# Side-chain chemistry at a nanobody interface with a HEPN domain

A helical surface that mixes aromatic rings with charges of both signs poses an awkward chemical problem. A binder has to cover the nonpolar groups without stranding buried charges, and a side chain that attracts one residue may repel its neighbour. The site considered here, on the SAV-6107-like HEPN domain-containing protein from Tessaracoccus, was of this kind. All structures and binding outcomes described below were computed, and none was measured.

Target sequence: MATTDPTPRPADRYVHAHRQAEQVALKVISASPRRFRGRHDVWELLGLVAPELGEWASFFGYLSTRVEVAAAGEHAIISAREADDLARDLERFCVDAARRVRRVGERGAS

Starting nanobody (VHH, 114 residues): DVQLQESGGGLVQAGGSLRLSCAASGSISSFDFMGWWRQAPGKEREFVARIMDDGSTLLADSVKGRFTISIDSAENTLALQMNRLKPEDTAVYYCFAYRDGFYWGQGTQVTVSS

In silico complex, binder last:
Amino acid sequence: MATTDPTPRPADRYVHAHRQAEQVALKVISASPRRFRGRHDVWELLGLVAPELGEWASFFGYLSTRVEVAAAGEHAIISAREADDLARDLERFCVDAARRVRRVGERGAS
Amino acid sequence: DVQLQESGGGLVQAGGSLRLSCAASGSISSFDFMGWWRQAPGKEREFVARIMDDGSTLLADSVKGRFTISIDSAENTLALQMNRLKPEDTAVYYCFAYRDGFYWGQGTQVTVSS
């Protein structure tokens, strides 16, 4: 079990925010009745399932390479501002994703 | 509601420059962020650039060093300065803005000839 620093590095906060966004995307995809065969990245699937979240899907997908570099140990490439911006993006994405899941559930919960 | 209108597109030779503008029907200071996406024929939309309400910017790697995004508060417009244009920059460019969801313009065509 890894110990948590009292003040996480900007790179760690950035990677965490992106991974949380992935979990939100997976929840939206899982709620969809559509099924896909073959290998697909989560952001491609999100855009196919929920086109109204397509801008978020493309944005988080674009960031994936940068996230992997930071996660691999290149911590200095992520500033505190970038980490704060992504955390705010995650909050906005969560609101939009929750709105979609609520609308789908309301239609299905007759 | 919110209306966004792009302008400044056109035909330009490779190596040339264009400046796109996006006008909003209300104050652009009301948005959390604004930016540009583009879509080339037969391709999915591609992120280009965005600017946050605090001035923070993000540009796609494919355009870094060539494109600059800015807000002109006096004219209430978002701008995209595109320099050293390449044929692969050919696309319809869409302005977007975010405030409890996304708003989109109709798009403006940019064509870069060899």

Residues were numbered sequentially along each chain, without an antibody numbering scheme. In the starting model, the binder's framework lay against target Glu55, Ser58 and Tyr62, while CDR2 faced target Phe59 and a charged stretch comprising Arg81, Asp85, Arg88 and Asp89. CDR1 and CDR3 converged on target Trp56 and Arg92. In each round a script made changes to the current lead, the best design up to that point, and these were carried forward only if the prediction improved.

## The CDR3 aromatics and accompanying CDR2 positions

In round 1, where Ser56Asn and Tyr98Arg were made, the binder's predicted affinity fell sharply. Binder Tyr98 had rested against target Trp56 and Arg92 and hydrogen-bonded to Asp96, while binder Ser56 had bonded to target Asp85. The variant could not be placed reliably on the target. An arginine would remove the ring and bring positive charge towards Arg92, a plausible penalty, although the two changes were not separated.

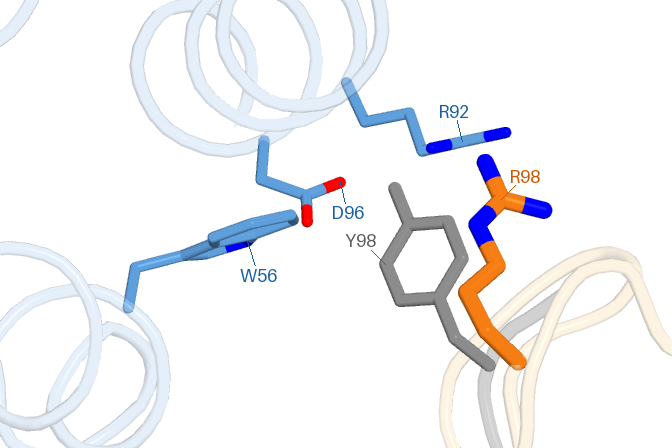
Tyr98Arg overlaid on the earlier pose beside target Trp56, Arg92 and Asp96, with the old side chain in gray, the new one in orange and target residues in blue. Throughout, dashed lines are the polar contacts of just the one model drawn; the description keeps to bonds found in a majority of the models.

Compared with the current lead, the round 2 binder carrying Leu59Phe and Tyr98Val showed a large loss of predicted affinity. Binder Leu59 had only grazed target Tyr62, so the more extensively engaged Tyr98 was the likelier source. No dependable pose emerged, but valine is short and has no hydroxyl to offer target Asp96.

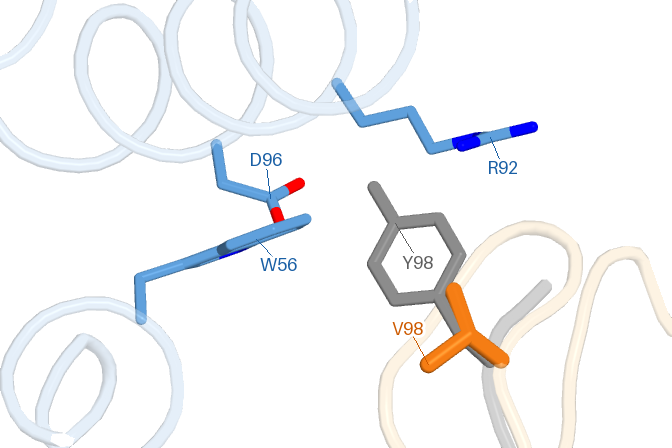
Tyr98Val overlaid on the earlier pose, with target Trp56, Arg92 and Asp96.

According to the prediction for round 3, Asp53Ser and Phe102Tyr made the binder much worse at holding the target. Binder Phe102 had lain against target Glu55 and Trp56, whereas binder Asp53 scarcely reached target Arg88. The variant's position was uncertain, and the earlier contacts did not explain why such modest changes cost so much.

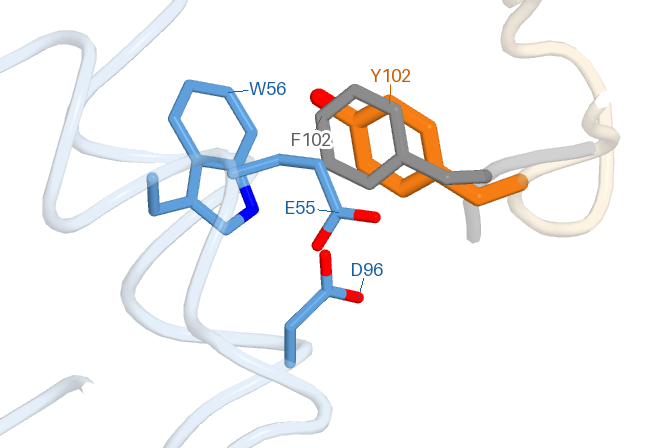
Phe102Tyr overlaid on the earlier pose, with target Glu55, Trp56 and Asp96.

## The charged helix from target Arg81 to Asp96

With Met52His in round 4, predicted affinity climbed, and the variant became the current lead. In CDR2, Met52 had pressed against target Asp85, which the histidine only brushed. Binder Ser56 switched its hydrogen bond from target Asp85 to Arg81, and binder Asp54 no longer sat close to the like charge of Asp85, although binder Arg50 now approached target Arg92. Relief of the acidic repulsion may have contributed, as may a more polar side chain in these charged surroundings.

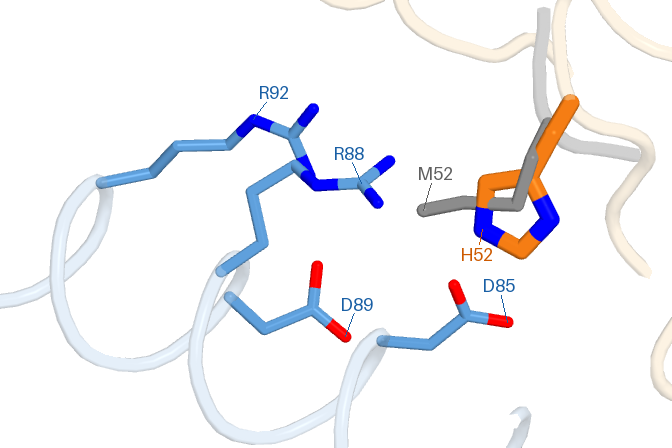
Met52His among target Asp85, Arg88, Asp89 and Arg92.

Relative to this new lead, the round 5 binder carrying Arg50His and Gly101Pro showed a steep loss of computed affinity. Binder Arg50 had lain along target Phe59 and formed a salt bridge with Asp89, and binder Gly101 had just reached target Asp96. No reliable complex was obtained. Histidine, shorter and mostly neutral, probably could not sustain the bridge, and proline may also have distorted CDR3.

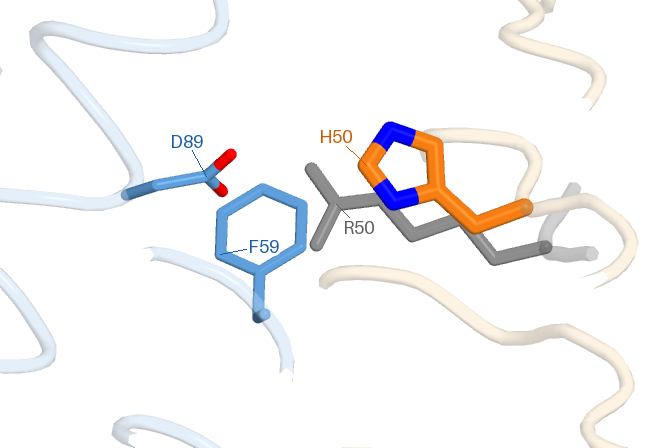
Arg50His beside target Phe59 and Asp89.

In round 6, Arg50Lys and Gly101Ile were predicted to make the binder far worse at holding the target, again leaving its placement unresolved. Lysine kept the positive charge, so target Phe59 and Asp89 may have required arginine's reach and flat guanidinium group. However, both rounds also removed binder Gly101, and the loss of that small, flexible residue could equally have been responsible.

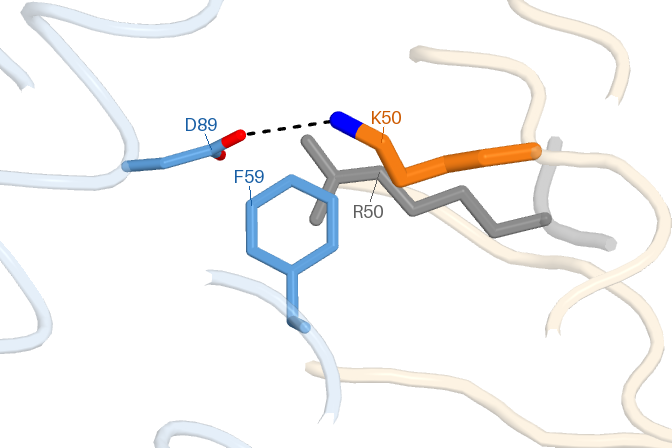
Arg50Lys beside target Phe59 and Asp89.

When Asp54Gly and Tyr98Val were made in round 7, expected affinity dropped heavily, and no pose could be trusted. The changes removed the carboxylate that paired with target Arg81 and the ring that met target Trp56 and Arg92. Valine at binder position 98 had now fared badly with different partners, which strengthened the case for tyrosine.

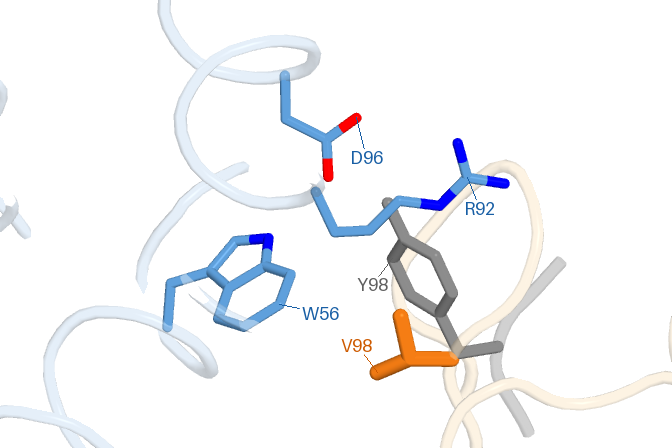
Tyr98Val facing target Trp56, Arg92 and Asp96.

Against the current lead, the round 8 binder carrying Asp32Ser and Ser56Thr showed a loss of predicted affinity. In CDR1, Asp32 had formed a salt bridge with target Arg92, which serine hardly touched. Binder Thr56 still contacted target Arg81 but lacked the hydrogen bond made by Ser56. Each change thus gave up a polar interaction with little apparent compensation.

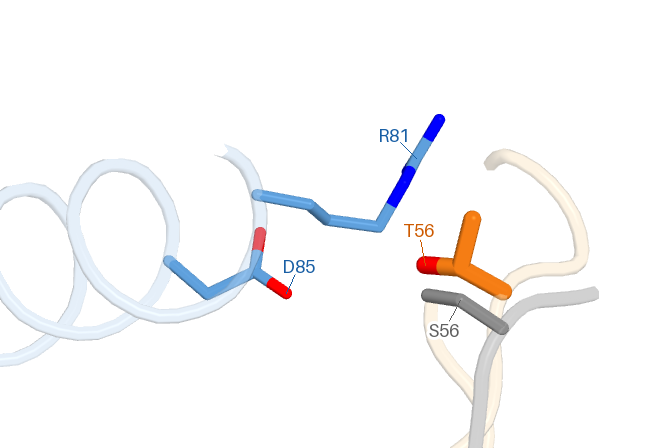
Ser56Thr near target Arg81 and Asp85.

As modelled in round 9, His52Arg and Phe102Tyr made the binder worse at holding the target. Binder Arg52 gained a salt bridge with target Asp89 but lay against the like-charged Arg88. Packing was also lost between CDR1 and target Arg92, and between binder Phe47 and target Phe59. Because binder Tyr102 kept the phenylalanine's contacts with target Glu55 and Trp56, the arginine seemed the likelier cause, though a cost from the added hydroxyl could not be excluded.

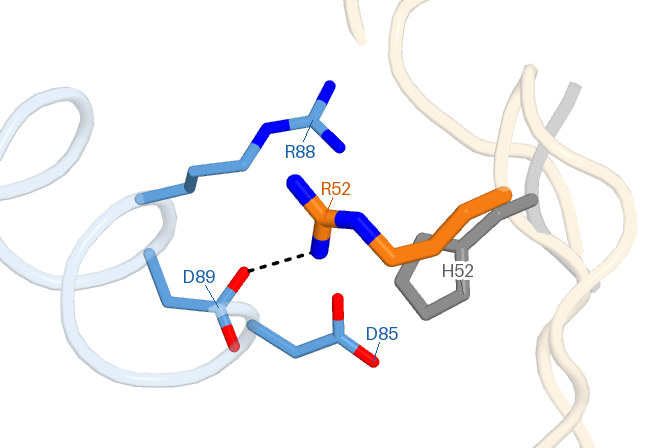
His52Arg among target Asp85, Arg88 and Asp89.

Where Asp54Ser and Thr57Ile were made, in round 10, predicted affinity rose, and both joined His52 in the current lead. Binder position 54 exchanged its salt bridge with target Arg81 for packing against that residue and a hydrogen bond to Asp85. Nearby, binder His52 settled against Asp85 and bonded to target Asp89, and binder Asp53 paired with target Arg88, although binder Phe33 and Phe47 lost some packing. A neutral serine may have let CDR2 sit more comfortably beside the target's acids. Neither residue at binder position 57 made steady contact, but an indirect contribution remained possible.

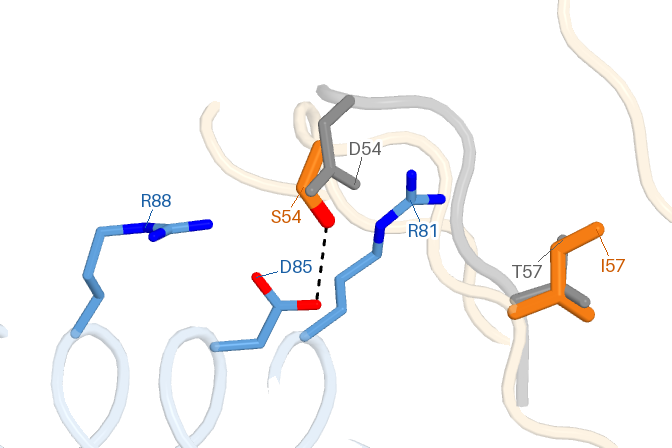
Asp54Ser and Thr57Ile with target Arg81, Asp85 and Arg88, the previous binder overlaid on the new pose.

In comparison with that lead, the round 11 binder carrying Arg50Val and His52Glu showed a severe loss of modelled affinity and had no well-defined pose. Both original side chains had engaged target Asp89. Removing the positive partner and placing a carboxylate near target Asp85 and Asp89 probably turned local attraction into repulsion.

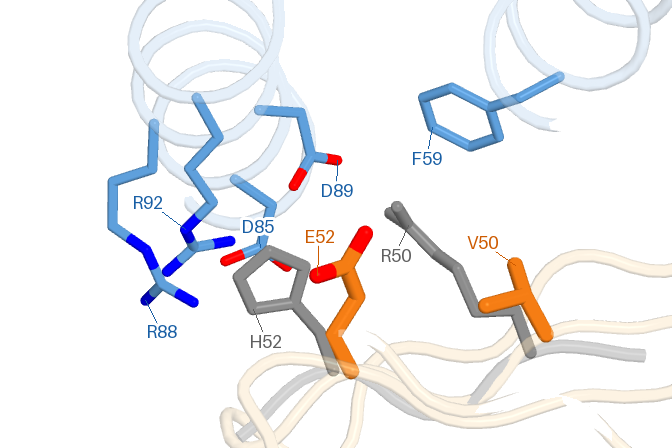
Arg50Val and His52Glu with target Phe59, Asp85, Arg88, Asp89 and Arg92.

The prediction for round 12 was that Asp53Gly and Ser54Asn left the binder much less able to hold the target. No convincing complex was found. Glycine could not retain the salt bridge from binder Asp53 to target Arg88 and may have loosened the loop, while asparagine may have fitted poorly where serine had bonded to target Asp85.

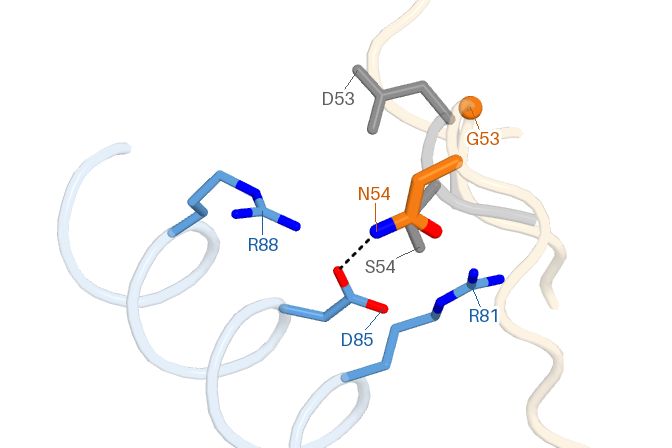
Asp53Gly and Ser54Asn near target Arg81, Asp85 and Arg88.

## The nonpolar surface from target Trp56 to Leu63 and its borders

With Leu58Trp and Tyr98His in round 13, computed affinity fell a long way. Binder Leu58 had touched target Phe59, Tyr62 and Leu63, and the larger tryptophan kept only Phe59 and Leu63. Binder His98 still met target Arg92 but lost both the packing against target Trp56 and the bond to Asp96, suggesting that the smaller ring could not stand in for tyrosine. Binder Ser54 also parted from target Arg81, and a salt bridge between binder Asp100 and target Arg99 disappeared.

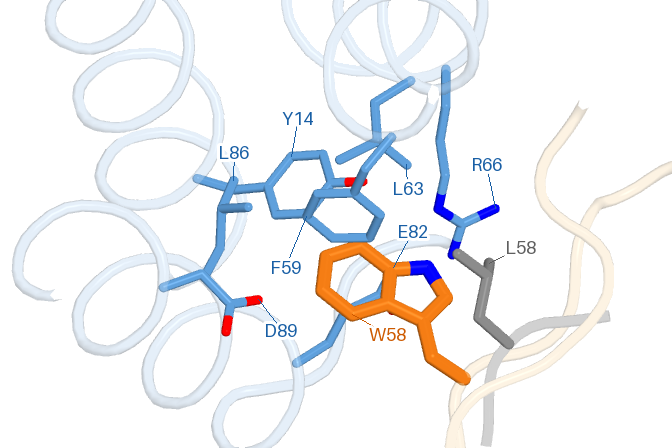
Leu58Trp with surrounding target residues, including Phe59, Leu63 and Leu86.

Set beside the current lead, the round 14 binder carrying Asp100Tyr and Phe102Gln showed reduced predicted affinity. In CDR3, Tyr100 found no steady partner to replace the bridge to target Arg99, and Gln102 only skimmed target Glu52, Glu55 and Trp56. In the framework, Asp61 gained a hydrogen bond to target Tyr62 while Trp104 lost its bond to target Glu55. Either the missing charge pair or the reduced aromatic packing could have accounted for the decline.

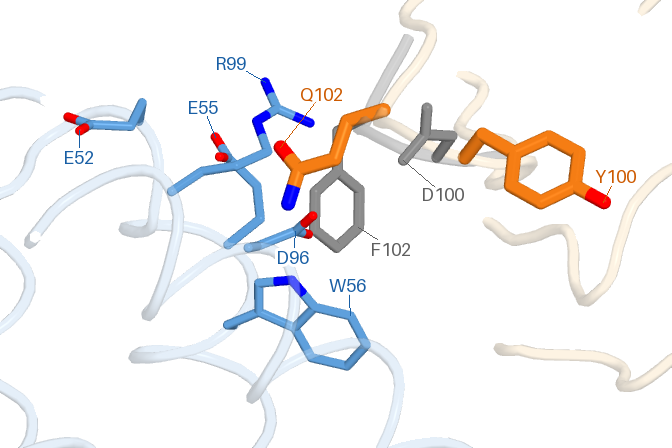
Asp100Tyr and Phe102Gln with target Glu52, Glu55, Trp56, Asp96 and Arg99.

According to the prediction for round 15, Phe102Leu alone made the binder far worse at holding the target, and its pose became uncertain. Since leucine is also hydrophobic, the surface at target Glu55 and Trp56 appeared to prefer a broad, flat ring. The contacts did not explain why the glutamine variant, which also lacked the ring but carried another change, had suffered less.

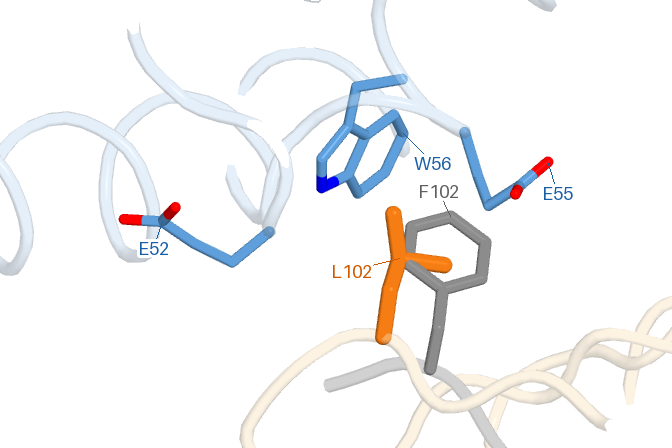
Phe102Leu beside target Glu52, Glu55 and Trp56.

When Asp32Leu and Ser56Trp were made in round 16, predicted affinity climbed steeply, and the variant became the current lead. Binder Ser56 had offered a hydrogen bond to target Asp85. The tryptophan spread across target Leu63, Glu82, Asp85 and Leu86 and hydrogen-bonded to Glu82, a setting suited to an indole with its wide nonpolar face and NH donor. Binder Leu32 gave up the salt bridge with target Arg92 and leaned on Arg88.

Elsewhere, binder Phe33, Trp37 and Phe47 gained contact with target Phe59, while binder Asp100 and Trp104 lost their polar links to target Arg99 and Glu55, respectively. The added burial around the tryptophan was the most plausible source of the gain, although neither change was tested alone. Round 8 had sacrificed polar interactions at the same positions without adding comparable packing.

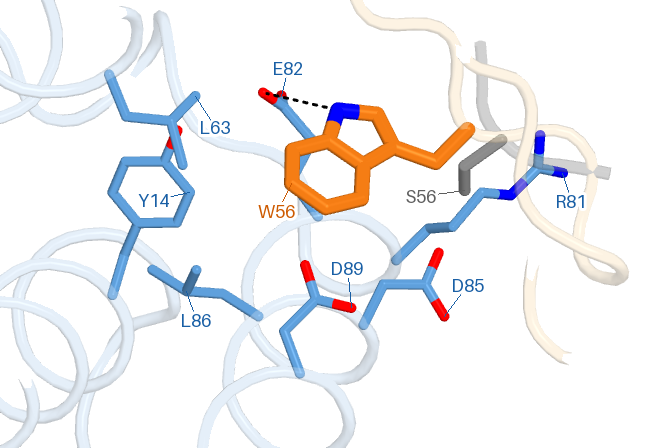
Ser56Trp with surrounding target residues, including Leu63, Glu82, Asp85 and Leu86.

Compared with this lead, the round 17 binder carrying Ser54Lys and Tyr98Ile showed a large loss of expected affinity and could not be positioned with confidence. Isoleucine lacked the ring that met target Trp56 and Arg92 and the hydroxyl that bonded to Asp96. Lysine may have compounded this by bringing a long, positive side chain near target Arg81.

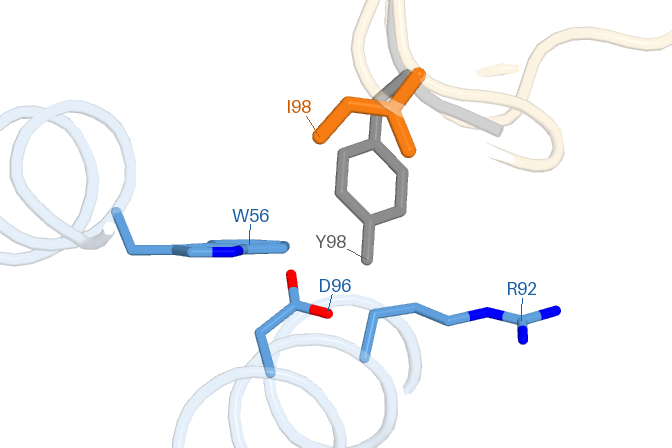
Tyr98Ile overlaid on the earlier pose, with target Trp56, Arg92 and Asp96.

## The interface as a whole

The best design was that of round 16, which carried Asp32Leu, Met52His, Asp54Ser, Ser56Trp and Thr57Ile. It was predicted to bind far better than the starting nanobody, and its interface was modelled with confidence.

Final sequence: DVQLQESGGGLVQAGGSLRLSCAASGSISSFLFMGWWRQAPGKEREFVARIHDSGWILLADSVKGRFTISIDSAENTLALQMNRLKPEDTAVYYCFAYRDGFYWGQGTQVTVSS

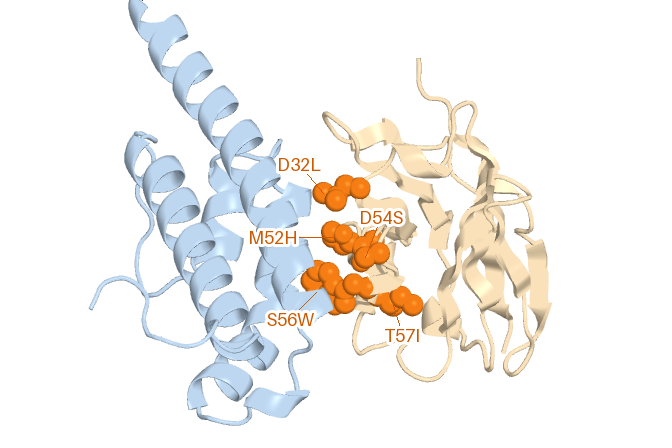
The final complex, with the target in pale blue, the binder in pale orange and side chains that differ from the start as orange spheres.

The predictions favoured aromatic side chains in CDR3, with Phe102 against target Glu55, Trp56 and Phe59, and Tyr98 spanning target Trp56, Arg92 and Asp96. The evidence for Phe102 included an isolated change, whereas Tyr98 was only replaced alongside other residues, always with a large predicted loss. Binder Phe33, Trp37, Phe47 and Phe96 completed the cover over target Phe59, and binder Leu58 met target Leu63.

Along the charged helix, the favoured arrangement paired binder Arg50 with target Asp89 and binder Asp53 with target Arg88, and placed the compact hydrogen-bonding residues His52 and Ser54 beside target Asp85. Bulk was favoured at binder position 56, where tryptophan reached target Leu63 and Leu86, in combination with leucine at binder position 32. The predictions went against aliphatic replacements for the CDR3 rings and, on the evidence of paired changes, against a full charge at binder position 52, the replacement of binder Arg50 or Gly101, and the surrender of a polar contact without new packing or bonding in return.